# Fitting a minibinder to a bacterial hemerythrin-like domain

How do you grip a protein surface where oily patches sit between charged side chains? Nonpolar groups gain from being covered, but a charge that loses its water needs a partner in return. That is the problem posed by this largely helical site on a bacterial hemerythrin-like domain-containing protein, and a 91-residue helical minibinder has to meet both demands.

Target sequence: MNMIDSIEGRHAEMLQIISDLRAMMTMQQLKILPTAKTAHQLICELSDKMKAHIADQDAGIYPDLLVHEDAKLKSMAWGFINGQKPMRSQFDAYHQKWLKECDFNFTEEFLSDTHELFKMIEERIERETKVLVPTLRSAGMYEQSIAAH

Starting binder: MTEKQKKEREGLIKYLDYLYDYLKKNIEKVESQGELLEIAMKAFDKYAKGNEYYSKDDARDFLKDMAFAARAGDYDKVLKIVEEEKERVKS

Structure prediction before any mutation:
């Protein structure tokens, strides 16, 4: 499994969690306390996975791109790094508003904010799929297999 | 050592001194490994832009070491990595 396969694998994991969450994003289901607790747990897991995904890219990919002779690779890396700032802000605001108190009092506003969070994550994944990964492949980067453990 | 090499090494030392001092004062305010990379690359551009004697491999490895230490939350190690790179450049 190479670095690009790892990126795509993390994408699939996050999208599966979003799919599972969408199945329970109704006011009727969220009134059921075990369902609300499961939604809370999955949202925390999704947030943690997205943060870990970005941290892995920052440590593993972007240093390679930032020193690269091709200015387009450097510019792309800065674009993805700069895009992290609004994502962090939205995650922090969402956590403060809905997750910190563990009160599970989920409203229509919660549903709306949660769908905006999903949209933000899906848009980042789409940019990585349509821009980052093809660019890495065209540059011949990270296509060698990494030994499995 | 040529006069060009001496000047470029001095630039690298200035870059790393600036980076160390900035991070020592501000490391707790750095919100991400990506922000750490931004700080480092801006410092390099200010003091060592166009340096021919600091290889791309050295720069990459230094950035990765810092980012991995920061990901682990080990900010003392981030500062140690900068100090070690400064000593490596001096020798």
């Amino acid at each position: 499994m190479n670095m690009i396969d790892s990126i795509e694998g993390r994408h699939a994991e996050m999208l599966q969690i979003i799919s599972d969450l969408r199945a329970m994003m109704t006011m009727q289901q969220l009134k059921i306390l075990p369902t609300a607790k499961t939604a809370h747990q999955l949202i925390c897991e999704l947030s943690d996975k997205m943060k870990a995904h970005i941290a892995d890219q920052d440590a593993g990919i972007y240093p390679d791109l930032l020193v690269h002779e091709d200015a387009k690779l450097k510019s792309m890396a800065w674009g993805f790094i700069n895009g992290q700032k609004p994502m962090r802000s939205q995650f922090d605001a969402y956590h403060q508003k809905w997750l910190k108190e563990c009160d599970f009092n989920f409203t229509e506003e919660f549903l709306s904010d949660t769908h905006e969070l999903f949209k933000m994550i899906e848009e980042r994944i789409e940019r990585e799929t349509k821009v980052l990964v093809p660019t890495l492949r065209s540059a011949g980067m990270y296509e060698q297999s990494i030994a499995a453990h | 050592m040529t006069e060009k090499q001496k000047k470029e090494r001095e630039g690298l030392i200035k870059y790393l001194d600036y980076l160390y001092d900035y991070l020592k004062k501000n490391i707790e305010k750095v919100e991400s490994q990506g922000e750490l990379l931004e700080i480092a690359m801006k410092a390099f551009d200010k003091y060592a832009k166009g340096n021919e004697y600091y290889s791309k491999d050295d720069a990459r490895d230094f950035l990765k070491d810092m980012a991995f230490a920061a990901r682990a939350g080990d900010y003392d190690k981030v500062l140690k990595i900068v100090e070690e790179e400064k000593e490596r450049v001096k020798s």

All structures and binding changes here are computed, and none is confirmed by measurement. A script chooses the substitutions, always in the binder, and each variant is built on and compared with the best design so far, called the template.

## Variant 1: R71K

Q: Binder Arg71, in helix 3, rests on target Ala55 and forms a salt bridge with target Asp56. Would R71K help or hurt the interaction?

A: Help, the prediction says. Lys71 keeps both contacts, so they do not explain the gain, though its smaller charged tip may fit more easily. R71K enters the template.

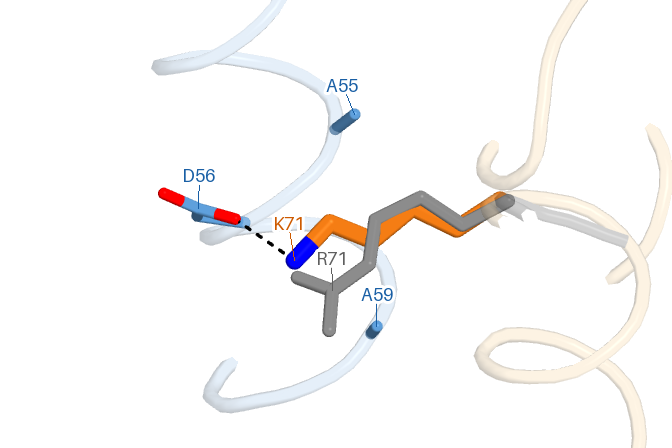
R71K beside target Ala55, Asp56 and Ala59, with the old side chain gray, the new one orange and target residues blue. These views use one predicted model apiece and draw its polar contacts as dashes; the description keeps to bonds found in a majority of the models.

## Variant 2: S32L, K56V, K64R

Q: Binder Ser32, in a loop, grazes target Asp58, Gln84 and Arg88. In helix 3, Lys56 brushes target Val67 and Glu69, while Lys64 lies on target Pro63 and pairs with Asp64. Does the S32L, K56V, K64R variant bind more tightly than the template?

A: No, it is predicted to bind far less tightly. Leu32 meets target Arg88, Val56 meets target Val67, and Arg64 keeps the lysine's partners. Binder Glu31 now sits near target Asp92, a possible repulsion, but no single cause stands out. The template stays.

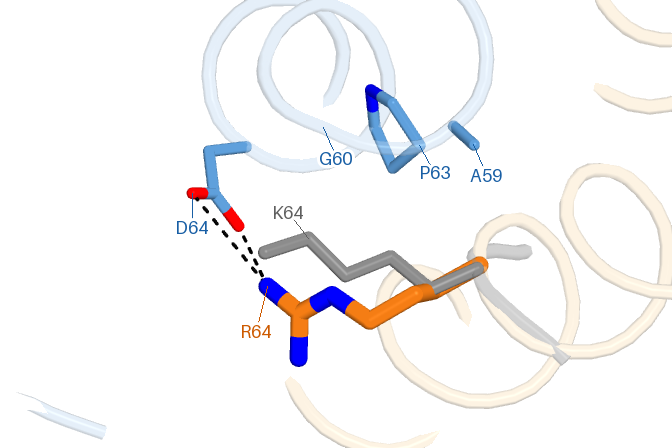
K64R with target Ala59, Gly60, Pro63 and Asp64.

## Variant 3: M41Q, K56E, A67K

Q: Binder Met41, in helix 2, nestles against target Leu66 and Trp78. Lys56 skims target Val67 and Glu69, and Ala67, in helix 3, touches target Ala59. Which direction does binding move with M41Q, K56E and A67K?

A: Sharply downward in the model. The binder docks differently, and none of the new residues holds a steady contact. Two nonpolar contact residues turn polar, and an acid replaces a base near target Glu69; any of these could contribute. All are dropped.

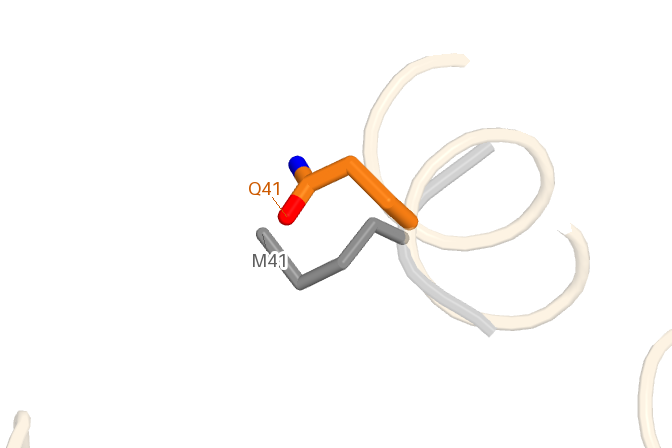
M41Q, with the old binder laid onto the new pose and no target residue close enough to draw.

## Variant 4: K71N

Q: Binder Lys71 sits on target Ala55 and pairs with Asp56. Quick question: does K71N make the binder bind better?

A: No, predicted binding is far worse. Asn71 still touches target Ala55 and hydrogen-bonds to its backbone, but the salt bridge is gone, as is the backbone hydrogen bond from binder Gly34 to target Asp58. In this template, the new bond apparently cannot cover those losses. Lys71 stays.

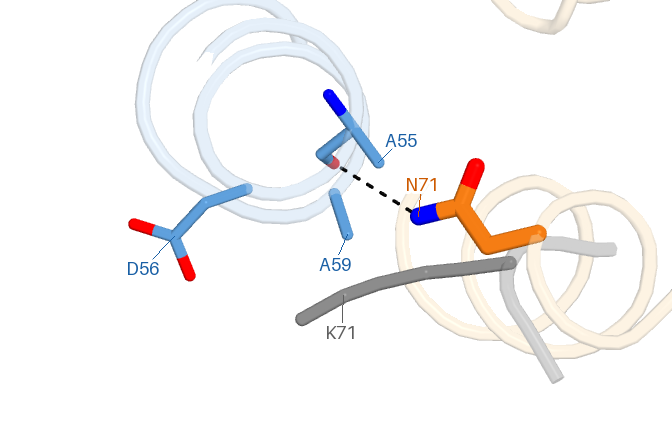
K71N with target Ala55, Asp56 and Ala59.

## Variant 5: E31D, K64H, F68A

Q: Binder Glu31, in the loop, grazes target Arg88. Lys64 engages target Pro63 and Asp64, and Phe68, in helix 3, just reaches target Ala59. Might E31D, K64H and F68A make this a weaker binder?

A: Yes, a much weaker one by prediction. Yet Asp31 forms a salt bridge with target Arg88, and His64 touches target Gly60 and Pro63 while hydrogen-bonding to Asp64 and the Ala59 backbone. Binder Ala68 makes only glancing contact. Losing the lysine's charge may matter, but that change is not tested alone. The template stands.

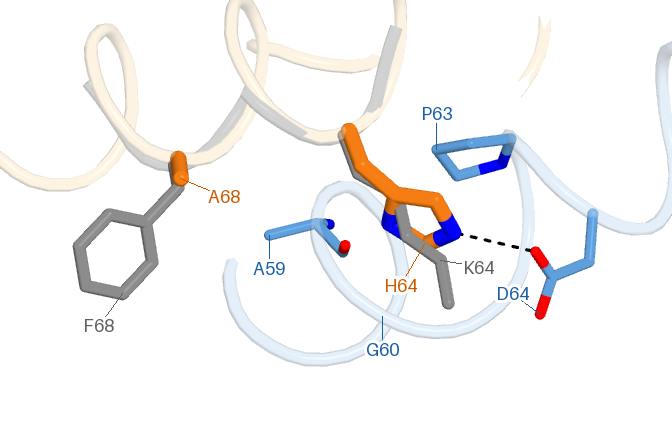
K64H and F68A with target Ala59, Gly60, Pro63 and Asp64.

## Variant 6: F68M

Q: Binder Phe68 only brushes target Ala59. Would F68M help or hurt?

A: Neither, really, as computed. Flexible Met68 settles against target Ala59, but covering a little more of a methyl group seems worth little. Phe68 stays.

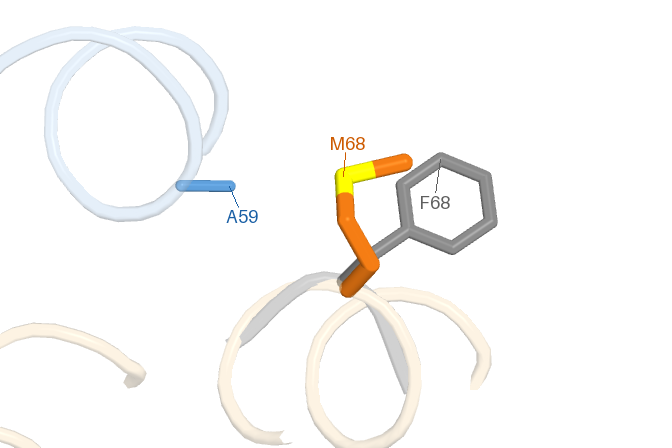
F68M beside target Ala59.

## Variant 7: K49G, K56R, A59L

Q: Binder Lys49, in a loop, has no steady target contact. Lys56 skims target Val67 and Glu69, and binder Ala59, in helix 3, hardly reaches that same valine. Does the K49G, K56R, A59L variant bind more tightly?

A: Yes, more tightly in the prediction. Arg56 lies against target Val67 and Glu69 and hydrogen-bonds to the valine's backbone. Leu59 also contacts target Val67, while Gly49 stays out of the interface. Longer side chains plausibly enclose the valine better, though the credit cannot be divided. All three enter the template.

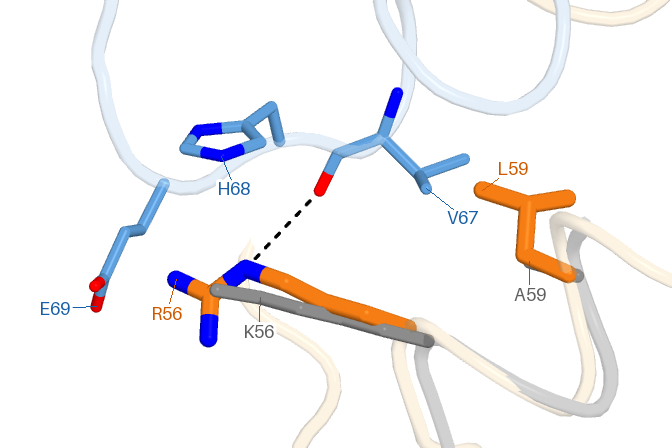
K56R and A59L with target Val67, His68 and Glu69.

## Variant 8: R9K, L16F, A67V

Q: Binder Arg9 and Leu16, in helix 1, have no steady hold on the target, while Ala67 touches target Ala59. Which direction does binding move with R9K, L16F and A67V?

A: Nowhere; the prediction stays flat. Lys9 and Phe16 remain outside the interface. Binder Val67 keeps the contact with target Ala59, while binder Leu63 slips off target Pro63. The extra bulk seems tolerated but unrewarded, and the template is unchanged.

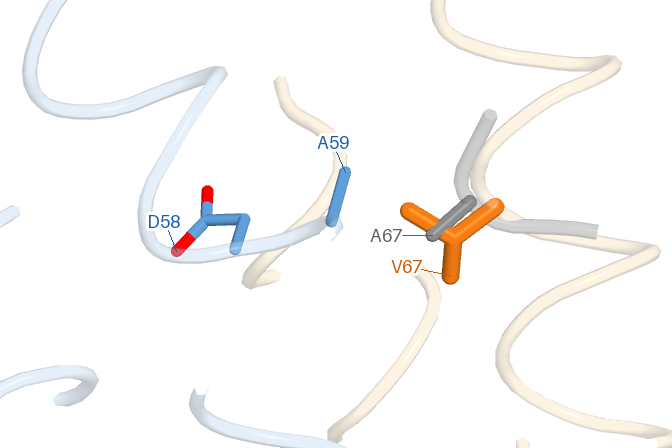
A67V with target Asp58 and Ala59.

## Variant 9: E31D, D45Q, F68R

Q: In this template, binder Glu31 forms a salt bridge with target Arg88 and Phe68 rests on target Ala59. Asp45, in helix 2, grazes target Lys74. Do E31D, D45Q and F68R improve binding?

A: No, modelled binding stays about the same. Asp31 and Arg68 only brush their former partners, and Gln45 has no steady contact. These peripheral interactions probably contribute little. Nothing is kept.

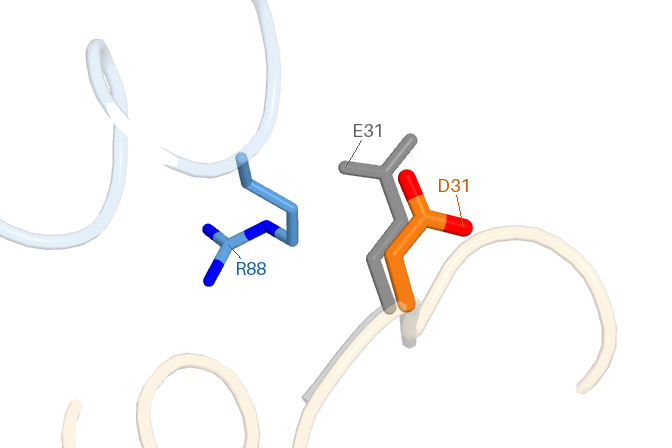
E31D beside target Arg88.

## Variant 10: Q33G, F68N, K71N

Q: Binder Gln33, in helix 2, leans on target Asp58, and Phe68 on target Ala59. Lys71 touches target Ala55 and pairs with Asp56. Might Q33G, F68N and K71N weaken the binder?

A: Not weaker; predicted to be stronger, in fact. Gly33 and Asn68 make only light contact, Asn71 touches target Ala55 and hydrogen-bonds to its backbone, and binder Lys64 now reaches target Gly60.

K71N alone was very costly in variant 4, so context matters. Here the bond from binder Gly34 to target Asp58 is present, and smaller side chains may let the helices settle closer. All three substitutions enter the template.

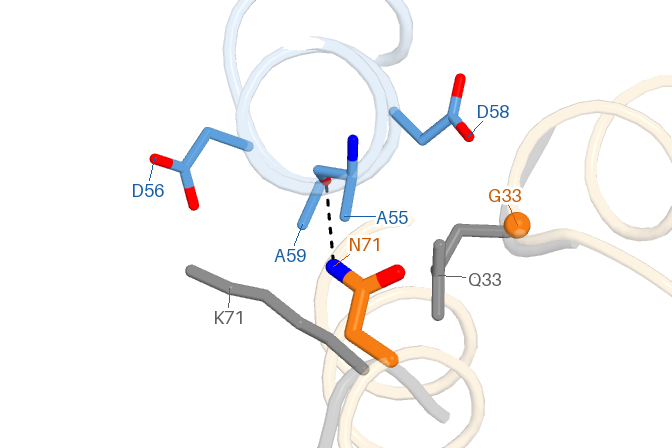
K71N and Q33G with target Ala55, Asp56, Asp58 and Ala59.

## Variant 11: G33R

Q: Binder Gly33 makes slight contact with target Asp58. Would G33R help or hurt?

A: Hurt, according to the model. Arg33 lies against target Asp58 but forms no salt bridge, despite the opposite charges. Its bulk may obstruct a close approach beside binder Gly34. Gly33 stays.

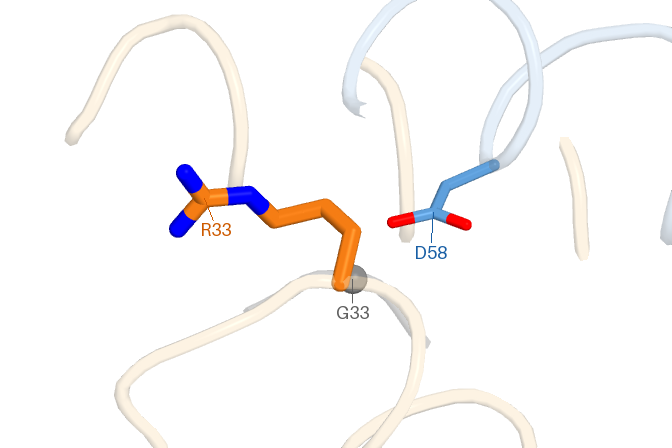
G33R beside target Asp58.

## Variant 12: S32Y, R60F, N68R

Q: Binder Ser32 hydrogen-bonds to target Arg88. Arg60, in helix 3, spans target Pro63, Asp64 and Val67, and Asn68 grazes target Ala59. Does the S32Y, R60F, N68R variant bind more tightly?

A: No, far less tightly by prediction. Tyr32 keeps the hydrogen bond and lies on target Gln84 and Arg88, while Arg68 stays marginal. Phe60 loses target Val67, and binder Lys64 loses target Gly60, Pro63 and its salt bridge to Asp64. A rigid, uncharged ring beside that acid is a plausible but unproven culprit. The template stays.

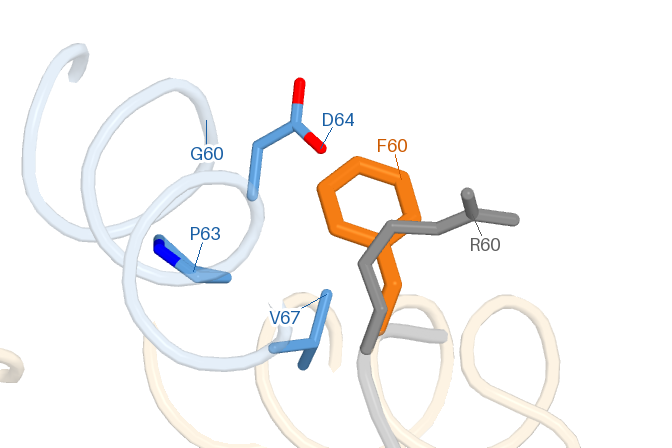
R60F with target Gly60, Pro63, Asp64 and Val67.

## Variant 13: Y47I

Q: Binder Tyr47, in helix 2, makes no lasting contact with the target. Which direction does binding move with Y47I?

A: It stays level in the calculation. Ile47 also lacks a partner, which likely explains why losing the ring goes unnoticed. Tyr47 is retained.

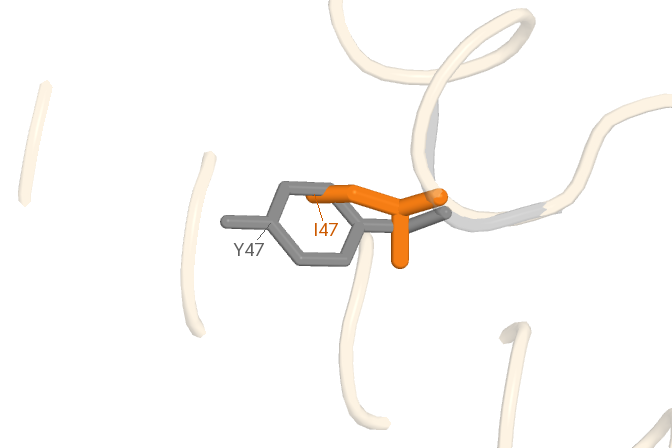
Y47I, with no target residue near enough to draw.

## Variant 14: K7E, L12M, E83K

Q: Binder Lys7 and Leu12, in helix 1, and Glu83, in helix 4, lie outside the interface. Do K7E, L12M and E83K improve binding?

A: No, expected binding is about the same. None gains a contact, and the two charge reversals are probably too remote to matter. The template carries on.

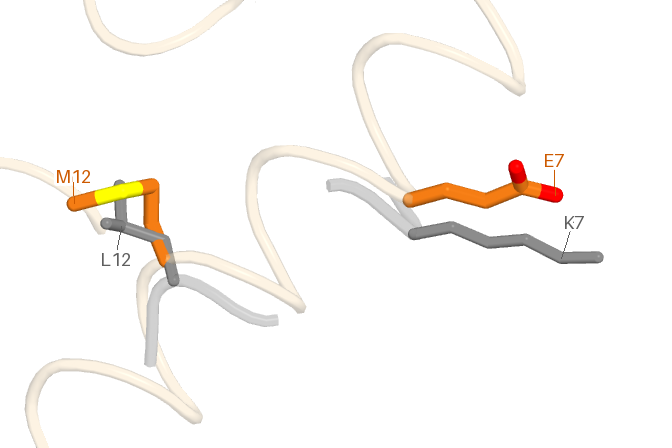
K7E and L12M, with no target residue in drawing range.

## Variant 15: G11L

Q: Binder Gly11, in helix 1, has no steady target partner. Might G11L make a weaker binder?

A: Not weaker, just equivalent in the prediction. Leucine generally suits a helix better than glycine, but Leu11 adds no target contact. Gly11 stays.

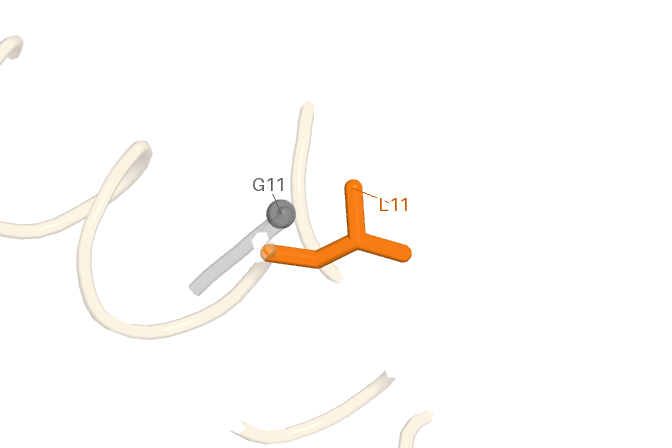
G11L, with no target residue close enough to show.

## Variant 16: L16F, L79I, K80E

Q: Binder Leu16, in helix 1, and Leu79 and Lys80, in helix 4, sit off the binding face. Would L16F, L79I and K80E help or hurt?

A: Neither, as modelled. The replacements also stay off the target, presumably leaving the interface undisturbed. None is adopted.

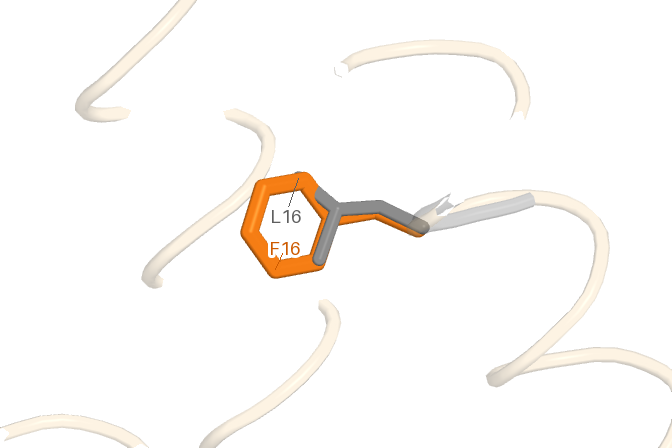
L16F, with no target residue near enough to appear.

## What this target wants

The best design is variant 10, which differs from the start by Q33G, K49G, K56R, A59L, F68N and R71N. It is predicted to bind far better than the start, with a confidently modelled interface.

Final binder: MTEKQKKEREGLIKYLDYLYDYLKKNIEKVESGGELLEIAMKAFDKYAGGNEYYSRDDLRDFLKDMANAANAGDYDKVLKIVEEEKERVKS

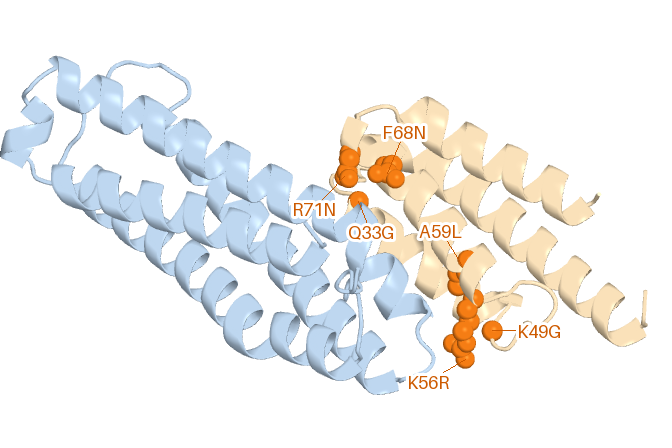
The final complex, with the target pale blue, the binder pale orange and side chains that differ from the start as orange spheres.

The predictions favor a nonpolar center on binder helices 2 and 3. Leu37 and Met41 between them cover target Pro63, Leu66 and Trp78. Binder Leu59 meets target Val67, Leu63 meets target Pro63, and a small residue at binder position 67 faces target Ala59.

Around that center, they favor long charged side chains that also pack. Binder Arg56 and Arg60 flank target Val67, Lys64 pairs with target Asp64, and Glu38 lies on target Trp78 while pairing with Lys85.

Near target Ala55 to Ala59, the model prefers a compact set: binder Gly33, Gly34, Asn68 and Asn71, with Gly34 bonding to target Asp58 and Asn71 to the target backbone. Asn71 is favored only in that company; in the earlier template, lysine does much better. In the binder's loop, Glu31 and Ser32 hydrogen-bond to target Arg88.

The clearest thing to avoid is arginine in place of binder Gly33. Polar replacements in the center, large residues at binder position 32 and replacements for binder Arg60 or Lys64 also deserve caution, though each appears only in combinations predicted to bind worse. The substitutions tried in helices 1 and 4 leave predicted binding essentially unchanged.